# Mutating an antibody Fv against an AsnC/Lrp ligand-binding domain protein

The target was a transcription regulator protein containing an AsnC/Lrp ligand-binding domain.

Target sequence: MVKSCILVNCKLLKTKKVVDLAKKQPGVKQVFPVHGRWDIAISTDDLDLKSIAEIGMTIYKAEGVEIVETLVGYPEG

The binder was an antibody Fv, with its heavy chain (HC) and light chain (LC) each numbered sequentially.

Starting design: VH: QVQLVQSGAEVKKPGSSVKVSCKASGGSFSDLIYHWVRQAPGQGLEWMGGILPSRGSTDYNQRFKGRVTITADESTSTAYMELSSLRSEDTAVYYCARGGDSLRLLSLPIYWGQGTLVTVSS VL: DIVMTQTPLSLSVTPGQPASISCRSSQSLLDSLGNNNLHWYLQKPGQSPQLLIYFASNRASGVPDRFSGSGSGTDFTLKISRVEAEDVGVYYCMQNYETPYTFGQGTKLEIK

This is the structural model for those sequences.
């Protein structure tokens, strides 16, 4: 079980619908619309790698999503 | 002190193209969203599309079926809208509008240019 | 596309009296963050549109207290508590929940 952060880029003005989708995914802790290099930042609960991948894939398939980058938490002491 | 100053009125023949400019001042040009909205005489408002200059990314109302092209020049802080294959029903006032500078208001047209009348007459 | 329907399309008001304008959307504008993505604009005669109300109920900067917005989901109302001569123009509701952004038909406010 690890934490993750999922970063998303969207086509212009498509962010609201992707935020709505992301908030519905099991294991999603917070969804942050942002403005900068990325359009959306998502934090997850502690999940197995399969669950994290399923969240990422569901978002990747959504209309208006261009890039999904999943950052898996580094386990330390 | 945000100002959007648009190019002057134009008279065009059917089948030609028009390119309207919108020069922005009073803010960071590249990281804000610029919209184009038109209004036919005596009619309501119709959103045409928008651009984020820093990425060059655009979104268009599909009603225009690829006739509209929105661009931006960061060096002059100017947004452009080009409408091709003009028809008489394209006669309208064309407005540019800028979004707010907070995340919540970024996509919302808040500051408006003075409008540019484009008349399409055979 | 989301259809925005305003009523009435025309309104004639005695100065000092209230006015009310309704806007209905063809689908809910309430997003998962709790925002109603419905906004009101005023276009005074010969002028560009100006934002009055954003997210259903928040007054834009410089907009007098006599303007208020309410509603949620699909049904929204703009109210003017005491109409003044400067309030003349056409009022539009607009949604930015999804593209294309769409406006209502407009409500023309006139002074009797």
């Amino acid at each position: 079980m690890v934490k993750s952060c999922i970063l998303v880029n969207c086509k212009l003005l498509k962010t609201k619908k992707v935020v709505d989708l992301a908030k519905k995914q099991p294991g999603v802790k917070q969804v942050f619309p942002v403005h900068g290099r990325w359009d959306i930042a998502i934090s997850t609960d502690d999940l197995d790698l399969k669950s994290i991948a399923e969240i990422g894939m569901t978002i990747y398939k959504a209309e208006g999503v261009e890039i999904v980058e999943t950052l898996v938490g580094y386990p330390e002491g | 002190q945000v100002q959007l100053v648009q190019s002057g009125a134009e008279v065009k023949k059917p089948g030609s193209s028009v390119k309207v400019s919108c020069k922005a001042s009073g803010g960071s040009f590249s990281d804000l969203i610029y919209h184009w909205v038109r209004q036919a005489p005596g009619q309501g408002l119709e959103w045409m599309g928008g651009i984020l200059p820093s990425r060059g990314s655009t979104d268009y109302n599909q009603r225009f079926k690829g006739r509209v092209t929105i661009t931006a020049d960061e060096s002059t802080s100017t947004a452009y809208m080009e409408l091709s294959s003009l028809r008489s029903e394209d006669t309208a006032v064309y407005y540019c509008a800028r979004g707010g500078d907070s995340l919540r208001l970024l996509s919302l047209p808040i500051y408006w240019g003075q409008g540019t009348l484009v008349t399409v007459s055979s | 596309d989301i259809v925005m329907t305003q009523t009435p399309l025309s309104l004639s008001v005695t100065p000092g009296q209230p006015a009310s304008i309704s806007c209905r959307s063809s689908q809910s504008l309430l997003d998962s963050l709790g925002n109603n993505n419905l906004h009101w604009y005023l276009q005074k005669p010969g002028q560009s549109p100006q934002l009055l109300i954003y997210f259903a109920s928040n007054r834009a900067s410089g907009v007098p207290d006599r303007f208020s917005g309410s509603g949620s989901g699909t049904d929204f109302t703009l109210k003017i508590s005491r109409v003044e001569a400067e309030d003349v123009g056409v009022y539009y509701c607009m949604q930015n929940y999804e593209t294309p952004y769409t406006f209502g038909q407009g409500t023309k406010l006139e002074i009797k």

The target site comprised a hydrophobic pair, Leu12 and Leu13, a lysine-rich stretch from Lys14 to Lys24 that included acidic Asp20, and a strand-and-loop segment from Pro33 to Asp39. All structures and outcomes were computed predictions rather than measurements. Each mutant was made from, and compared with, the best design so far, called the working design.

## Leucine in place of HC Ile33, threonine in place of HC Ser57, tyrosine in place of HC Ser107

The predicted binding outlook was negative. HC Ile33 had rested against target Leu12 and Leu13, HC Ser57 had grazed Leu12, and HC Ser107 had hydrogen-bonded to Lys16. Tyrosine may have been too bulky to replace that serine, but the mutant could not be placed reliably.

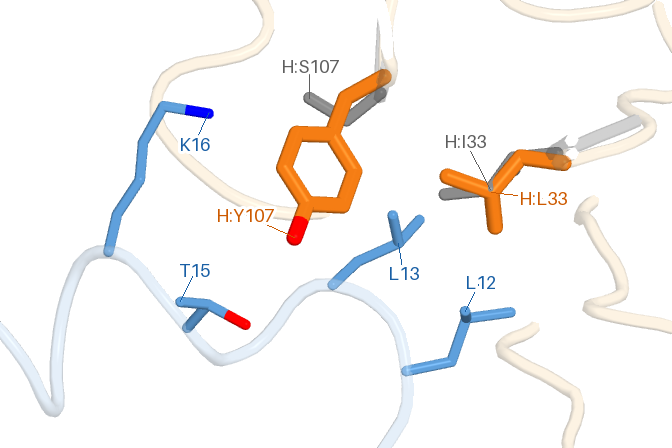
HC Leu33 and Tyr107 are shown with target Leu12, Leu13 and Lys16, with old side chains gray, new ones orange and target residues blue. Each close-up shows one of several predicted models, with close polar atoms joined by dashes; a bond that most other predictions lack is treated as absent in the text.

## Glutamate in place of HC Asp31, glutamine in place of HC Arg55, arginine in place of LC Ser32

Compared with the working design, this mutant was predicted to bind far more loosely. HC Asp31 had bonded through its backbone to target His35, and LC Ser32 had hydrogen-bonded to Asp20. HC Arg55 had engaged target Asp39 and the backbone of Gly36 and Arg37. Glutamine could not supply its salt bridge, a plausible cost, although the new geometry was uncertain.

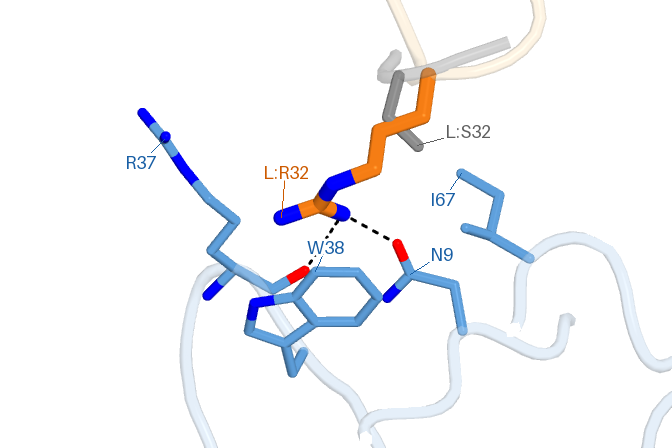
LC Arg32 is shown with target Arg37 and Trp38, the old binder overlaid on the new pose.

## Glycine in place of HC Ile51, histidine in place of HC Asp59, glutamate in place of LC Thr99

The computed effect on binding was strongly negative. HC Ile51 had only brushed target Leu12, whereas HC Asp59 and LC Thr99 had lain against Leu12 and Leu13, respectively, and both had bonded to Lys14. No dependable pose emerged; disturbed pairing with that lysine or a more flexible loop could have contributed.

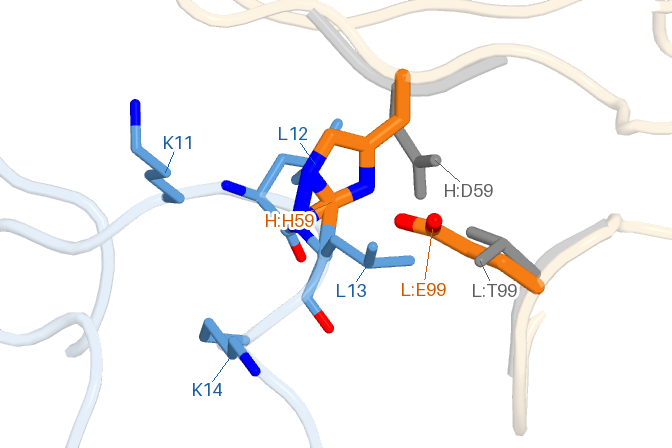
HC His59 and LC Glu99 are shown with target Lys11 to Lys14, the old binder overlaid on the new pose.

## Phenylalanine in place of both HC Asp31 and HC Arg55

The modelled binding outlook was strongly negative. The original residues had made polar contacts between target His35 and Asp39, and the mutant had no trustworthy placement. A phenyl ring offered neither the charge nor the hydrogen-bond donors of arginine, which probably mattered here.

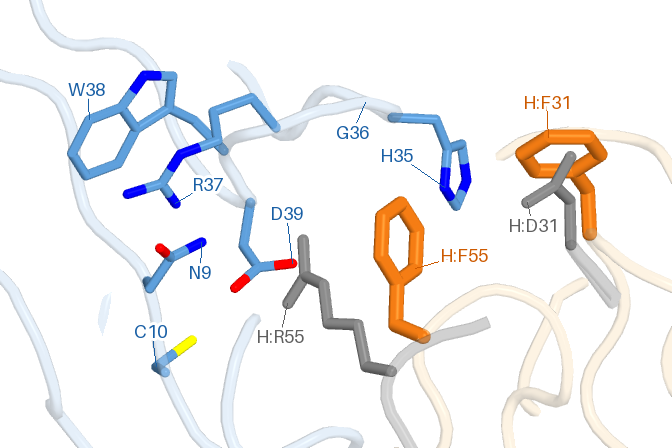
HC Phe31 and Phe55 are shown with target His35 to Asp39.

## Leucine in place of HC Asp31, valine in place of HC Ile33

Relative to the working design, looser binding was predicted. HC Asp31 had contacted target His35, and HC Ile33 the leucine pair. The shorter valine may have covered those leucines less well, but the new contacts could not be established.

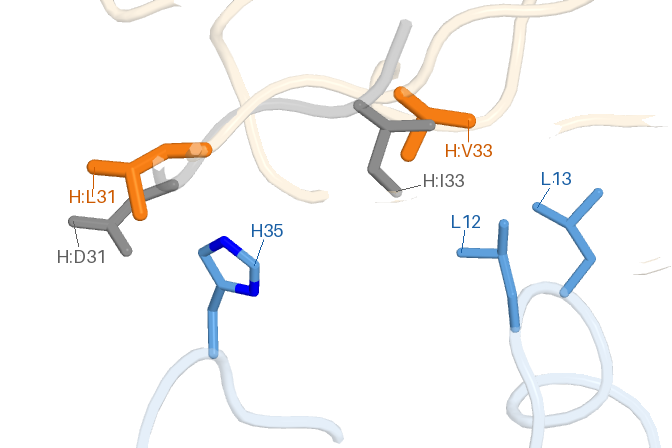
HC Leu31 and Val33 are shown with target Leu12, Leu13 and His35.

## Asparagine in place of HC Asp31, arginine in place of HC Leu106, aspartate in place of LC Asn96

The predicted effect on binding was positive, and this mutant became the working design. LC Asp96 kept a backbone hydrogen bond to target Lys16 and added a salt bridge, while LC Asn37 gained a hydrogen bond to the same lysine. Contact with target His35 diminished at both HC positions. Better charge pairing around Lys16 was therefore a reasonable explanation, though no mutation was tested alone.

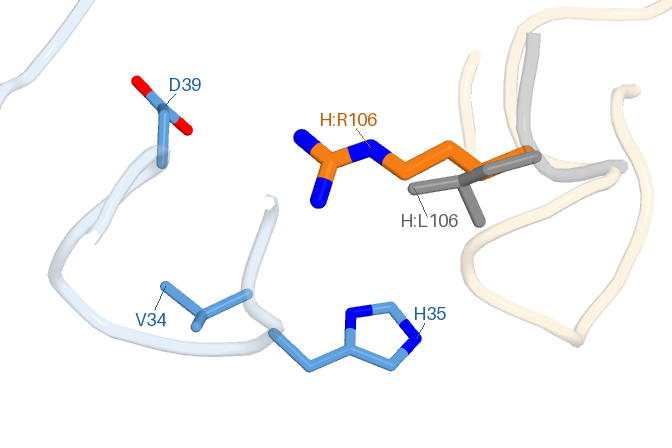
HC Arg106 is shown with target Val34, His35 and Asp39.

## Glutamate in place of LC Ser32, phenylalanine in place of LC Leu33

The computed binding outlook was negative. LC Glu32 retained the backbone bond to target Asp20 but replaced serine's other hydrogen bond with a nearby like charge. LC Phe33 kept leucine's contacts with target Val19 and Pro33 but lost Lys23. Either repulsion or poorer packing could have been responsible.

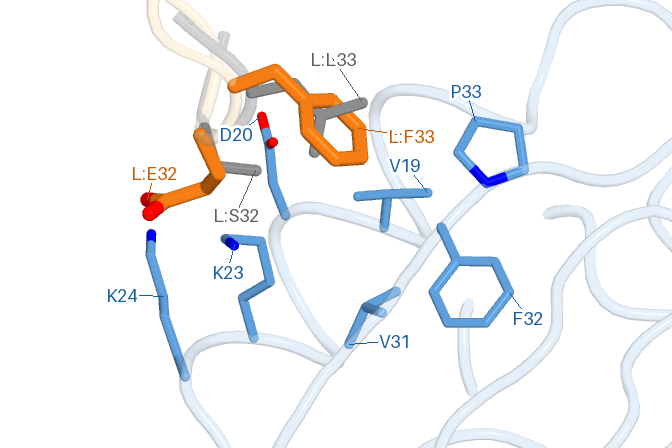
LC Glu32 and Phe33 are shown with target Val19, Asp20, Lys23 and Pro33.

## Phenylalanine in place of HC Asp59, glycine in place of HC Ser102, valine in place of LC Tyr101

Against the working design, these mutations produced much looser predicted binding. HC Asp59 had paired with target Lys14, HC Ser102 had skimmed His35, and LC Tyr101 had leaned on Leu13. No reliable complex was obtained, perhaps because a charge partner and an aromatic contact were removed together.

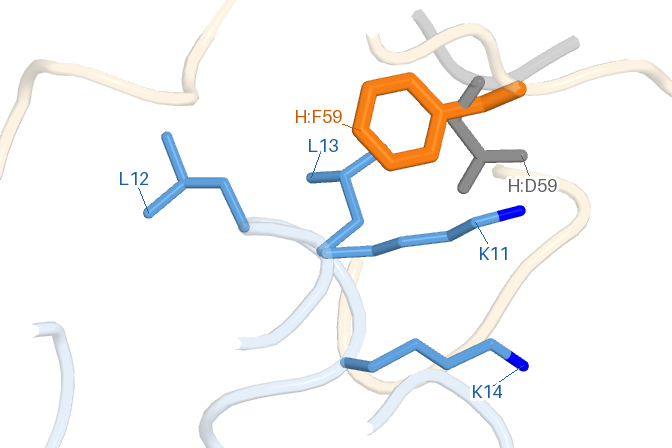
HC Phe59 is shown with target Lys11 to Lys14.

## Tyrosine in place of HC Leu32, glutamate in place of LC Ser32

The modelled effect on binding was positive, and both mutations were carried forward. LC Glu32 again lost one hydrogen bond to target Asp20, but this time avoided the close like charge and reached Lys24 as well as Lys23. Neither residue at HC position 32 touched the target steadily, although HC Leu52 gained contact with target Leu12. Having also appeared in a rejected mutant, the glutamate could not by itself explain the gain.

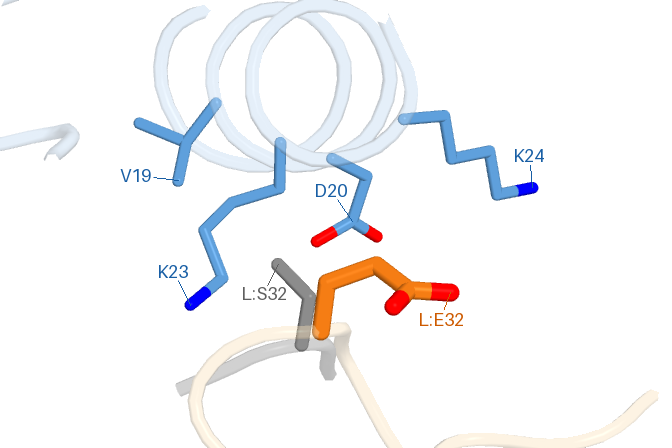
LC Glu32 is shown with target Asp20, Lys23 and Lys24.

## Arginine in place of LC Glu32, isoleucine in place of LC Asn37

The expected binding outlook was strongly negative. Arginine brought positive charge to a position that had faced target Lys23 and Lys24, and isoleucine could not reproduce asparagine's hydrogen bond to Lys16. Both were plausible liabilities, but the pose was too uncertain to confirm either.

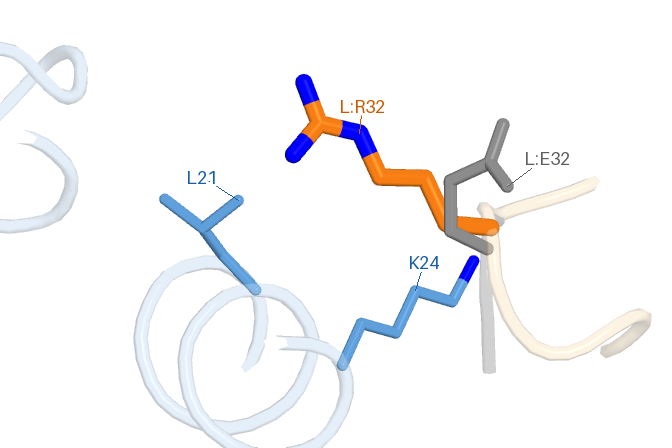
LC Arg32 is shown with target Leu21 and Lys24, the old binder overlaid on the new pose.

## Isoleucine in place of HC Leu103, tyrosine in place of LC Asp31, asparagine in place of LC Glu32

This mutant was predicted to bind more loosely than the working design. LC Tyr31 replaced a like charge near target Asp20 with packing, and LC Asn32 hydrogen-bonded to Lys23. However, HC residue 103 moved from target Pro33 and Val34 to His35, and other contacts with Leu13 and Val19 disappeared. The hydrophobic losses may have outweighed the gains.

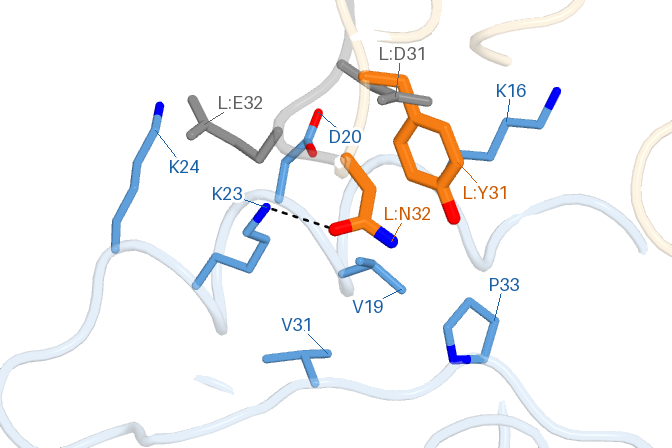
LC Tyr31 and Asn32 are shown with target Lys16, Val19, Asp20 and Lys23.

## Glutamine in place of both HC Asp59 and HC Arg106, alanine in place of LC Glu98

The computed effect on binding was strongly negative. HC Gln59 lay against the target's leucine pair but lacked the salt bridge to Lys14, and LC Ala98 gave up the one to Lys17. HC residue 106 remained marginal, while HC Arg55 lost its bond to target Gly36. New contacts elsewhere apparently could not offset the lost charge pairing.

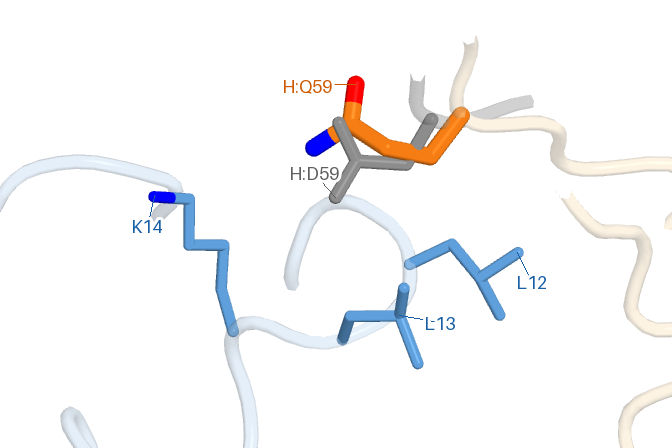
HC Gln59 is shown with target Leu12, Leu13 and Lys14.

## Asparagine in place of LC Glu32, tyrosine in place of LC Asn37

The predicted binding outlook was negative. The binder shifted, LC residue 32 lost steady contact with the helix, and LC residue 37 exchanged its hydrogen bond to target Lys16 for packing against Lys17. HC Asp59 also lost its salt bridge. These polar losses may have cost more than the new packing returned.

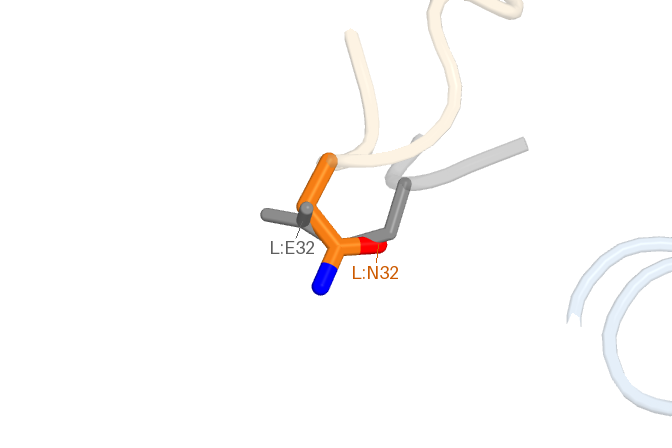
LC Asn32 is shown with the old binder overlaid on the new pose and no target residue near enough to draw.

## Serine in place of LC Glu32, phenylalanine in place of LC Leu33, asparagine in place of LC Asp96

Compared with the working design, far looser binding was computed. LC Ser32 recovered its hydrogen bond to target Asp20, but LC Phe33 lacked leucine's contact with Pro33, and LC Asn96 lacked the salt bridge to Lys16. Packing also thinned elsewhere. The result was consistent with a useful role for that bridge, without isolating it.

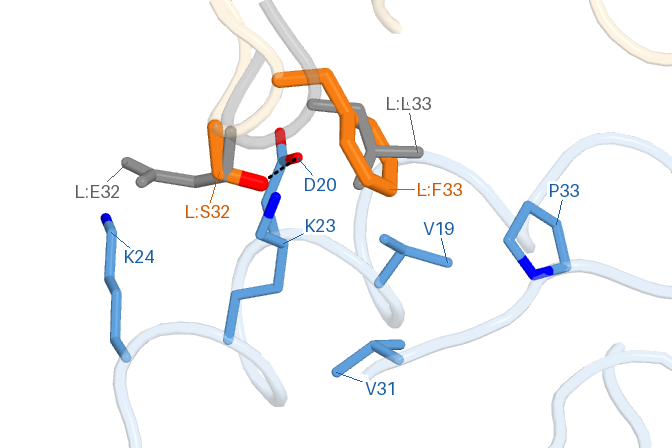
LC Ser32 and Phe33 are shown with target Val19, Asp20 and Lys23.

## Valine in place of HC Gly50, glutamate in place of HC Arg104, phenylalanine in place of LC Leu33

The predicted effect on binding was positive, and all three mutations were kept. HC Val50 met both target Leu12 and Leu13, where glycine had scarcely reached Leu12. HC Glu104 grazed target Lys16, whereas arginine had made no steady contact. The pose shifted, carrying LC residue 33 from target Val19, Lys23 and Pro33 to Lys17, Asp20, Leu21 and Lys24. HC Asn31 and Tyr32 settled against target His35. Together, the new packing presumably outweighed losses that included the salt bridge to target Lys14.

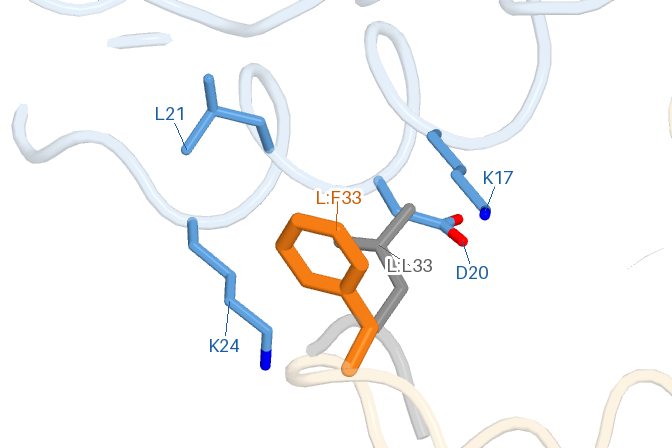
LC Phe33 is shown with target Lys17, Asp20, Leu21 and Lys24, the old binder overlaid on the new pose.

## Tyrosine in place of HC Val50, isoleucine in place of HC Leu52

The modelled binding outlook was strongly negative. Both previous residues had pressed against target Leu12, and the valine also against Leu13. A large ring or altered branching may have crowded this patch, although no credible pose was available to show it.

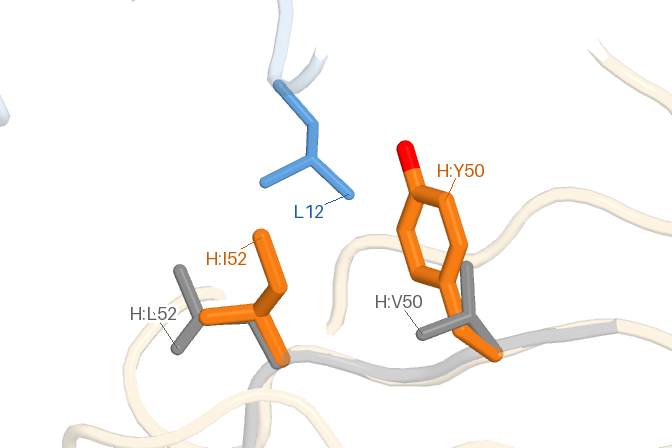
HC Tyr50 and Ile52 are shown with target Leu12, the old binder overlaid on the new pose.

## Threonine in place of HC Leu103, serine in place of HC Arg106

Relative to the working design, much looser binding was predicted. HC Leu103 had spanned target Thr15, Lys16, Val19 and Pro33; the smaller, more polar threonine reached only Lys16 and Val19. HC Ser106 lost arginine's faint contacts, and HC Tyr32 left target His35. Reduced nonpolar coverage was a likely cause, although the mutations were not separated.

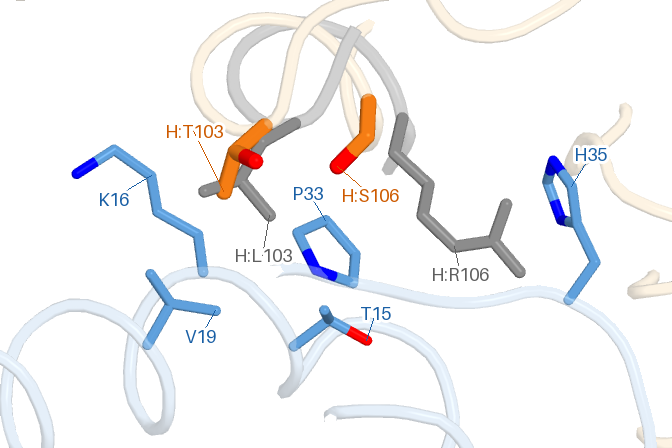
HC Thr103 and Ser106 are shown with target Thr15, Lys16, Val19, Pro33 and His35.

## The resulting design and the target's preferences

The best design was the mutant that introduced HC Val50, HC Glu104 and LC Phe33. It inherited HC Asn31, Tyr32 and Arg106 and LC Glu32 and Asp96. Its interface was modelled with confidence, and its predicted binding was far better than at the start.

Final design: VH: QVQLVQSGAEVKKPGSSVKVSCKASGGSFSNYIYHWVRQAPGQGLEWMGVILPSRGSTDYNQRFKGRVTITADESTSTAYMELSSLRSEDTAVYYCARGGDSLELRSLPIYWGQGTLVTVSS VL: DIVMTQTPLSLSVTPGQPASISCRSSQSLLDEFGNNNLHWYLQKPGQSPQLLIYFASNRASGVPDRFSGSGSGTDFTLKISRVEAEDVGVYYCMQDYETPYTFGQGTKLEIK

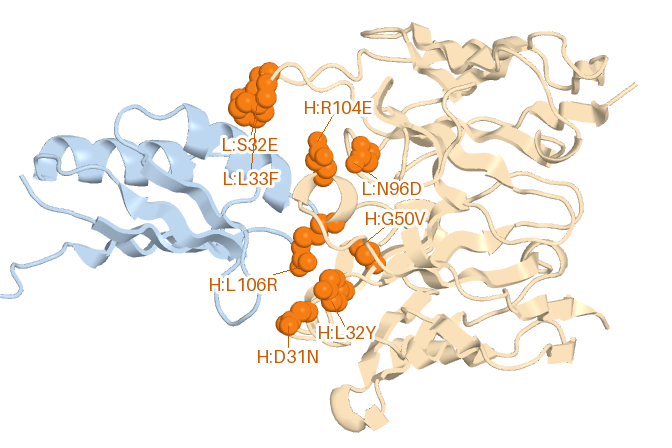
The final complex is shown with the target pale blue, the binder pale orange and side chains differing from the start as orange spheres.

The predictions favored moderately sized aliphatic side chains at HC positions 33, 50 and 52, joined by LC Tyr101, around target Leu12 and Leu13. They also favored HC Leu103 between the helix and target Pro33, and HC Arg55 as a partner for target Asp39 and the adjoining backbone. HC Asn31 and Tyr32 covered target His35.

Along the helix, the preferred design used the aromatic LC Phe33 and Phe55, with hydrogen bonds from LC Asn35 to target Asp20 and from the LC Tyr97 backbone to Lys17. Context mattered, since LC Phe33 also appeared in two rejected mutants. Acids at LC positions 32 and 96 accompanied gains, though neither was a principal contact in the final pose.

The predictions disfavored combinations that replaced HC Arg55 or Leu103, put bulky rings at HC positions 50 or 59, placed arginine at LC position 32, or removed acidic and hydrogen-bonding partners from the target's lysines.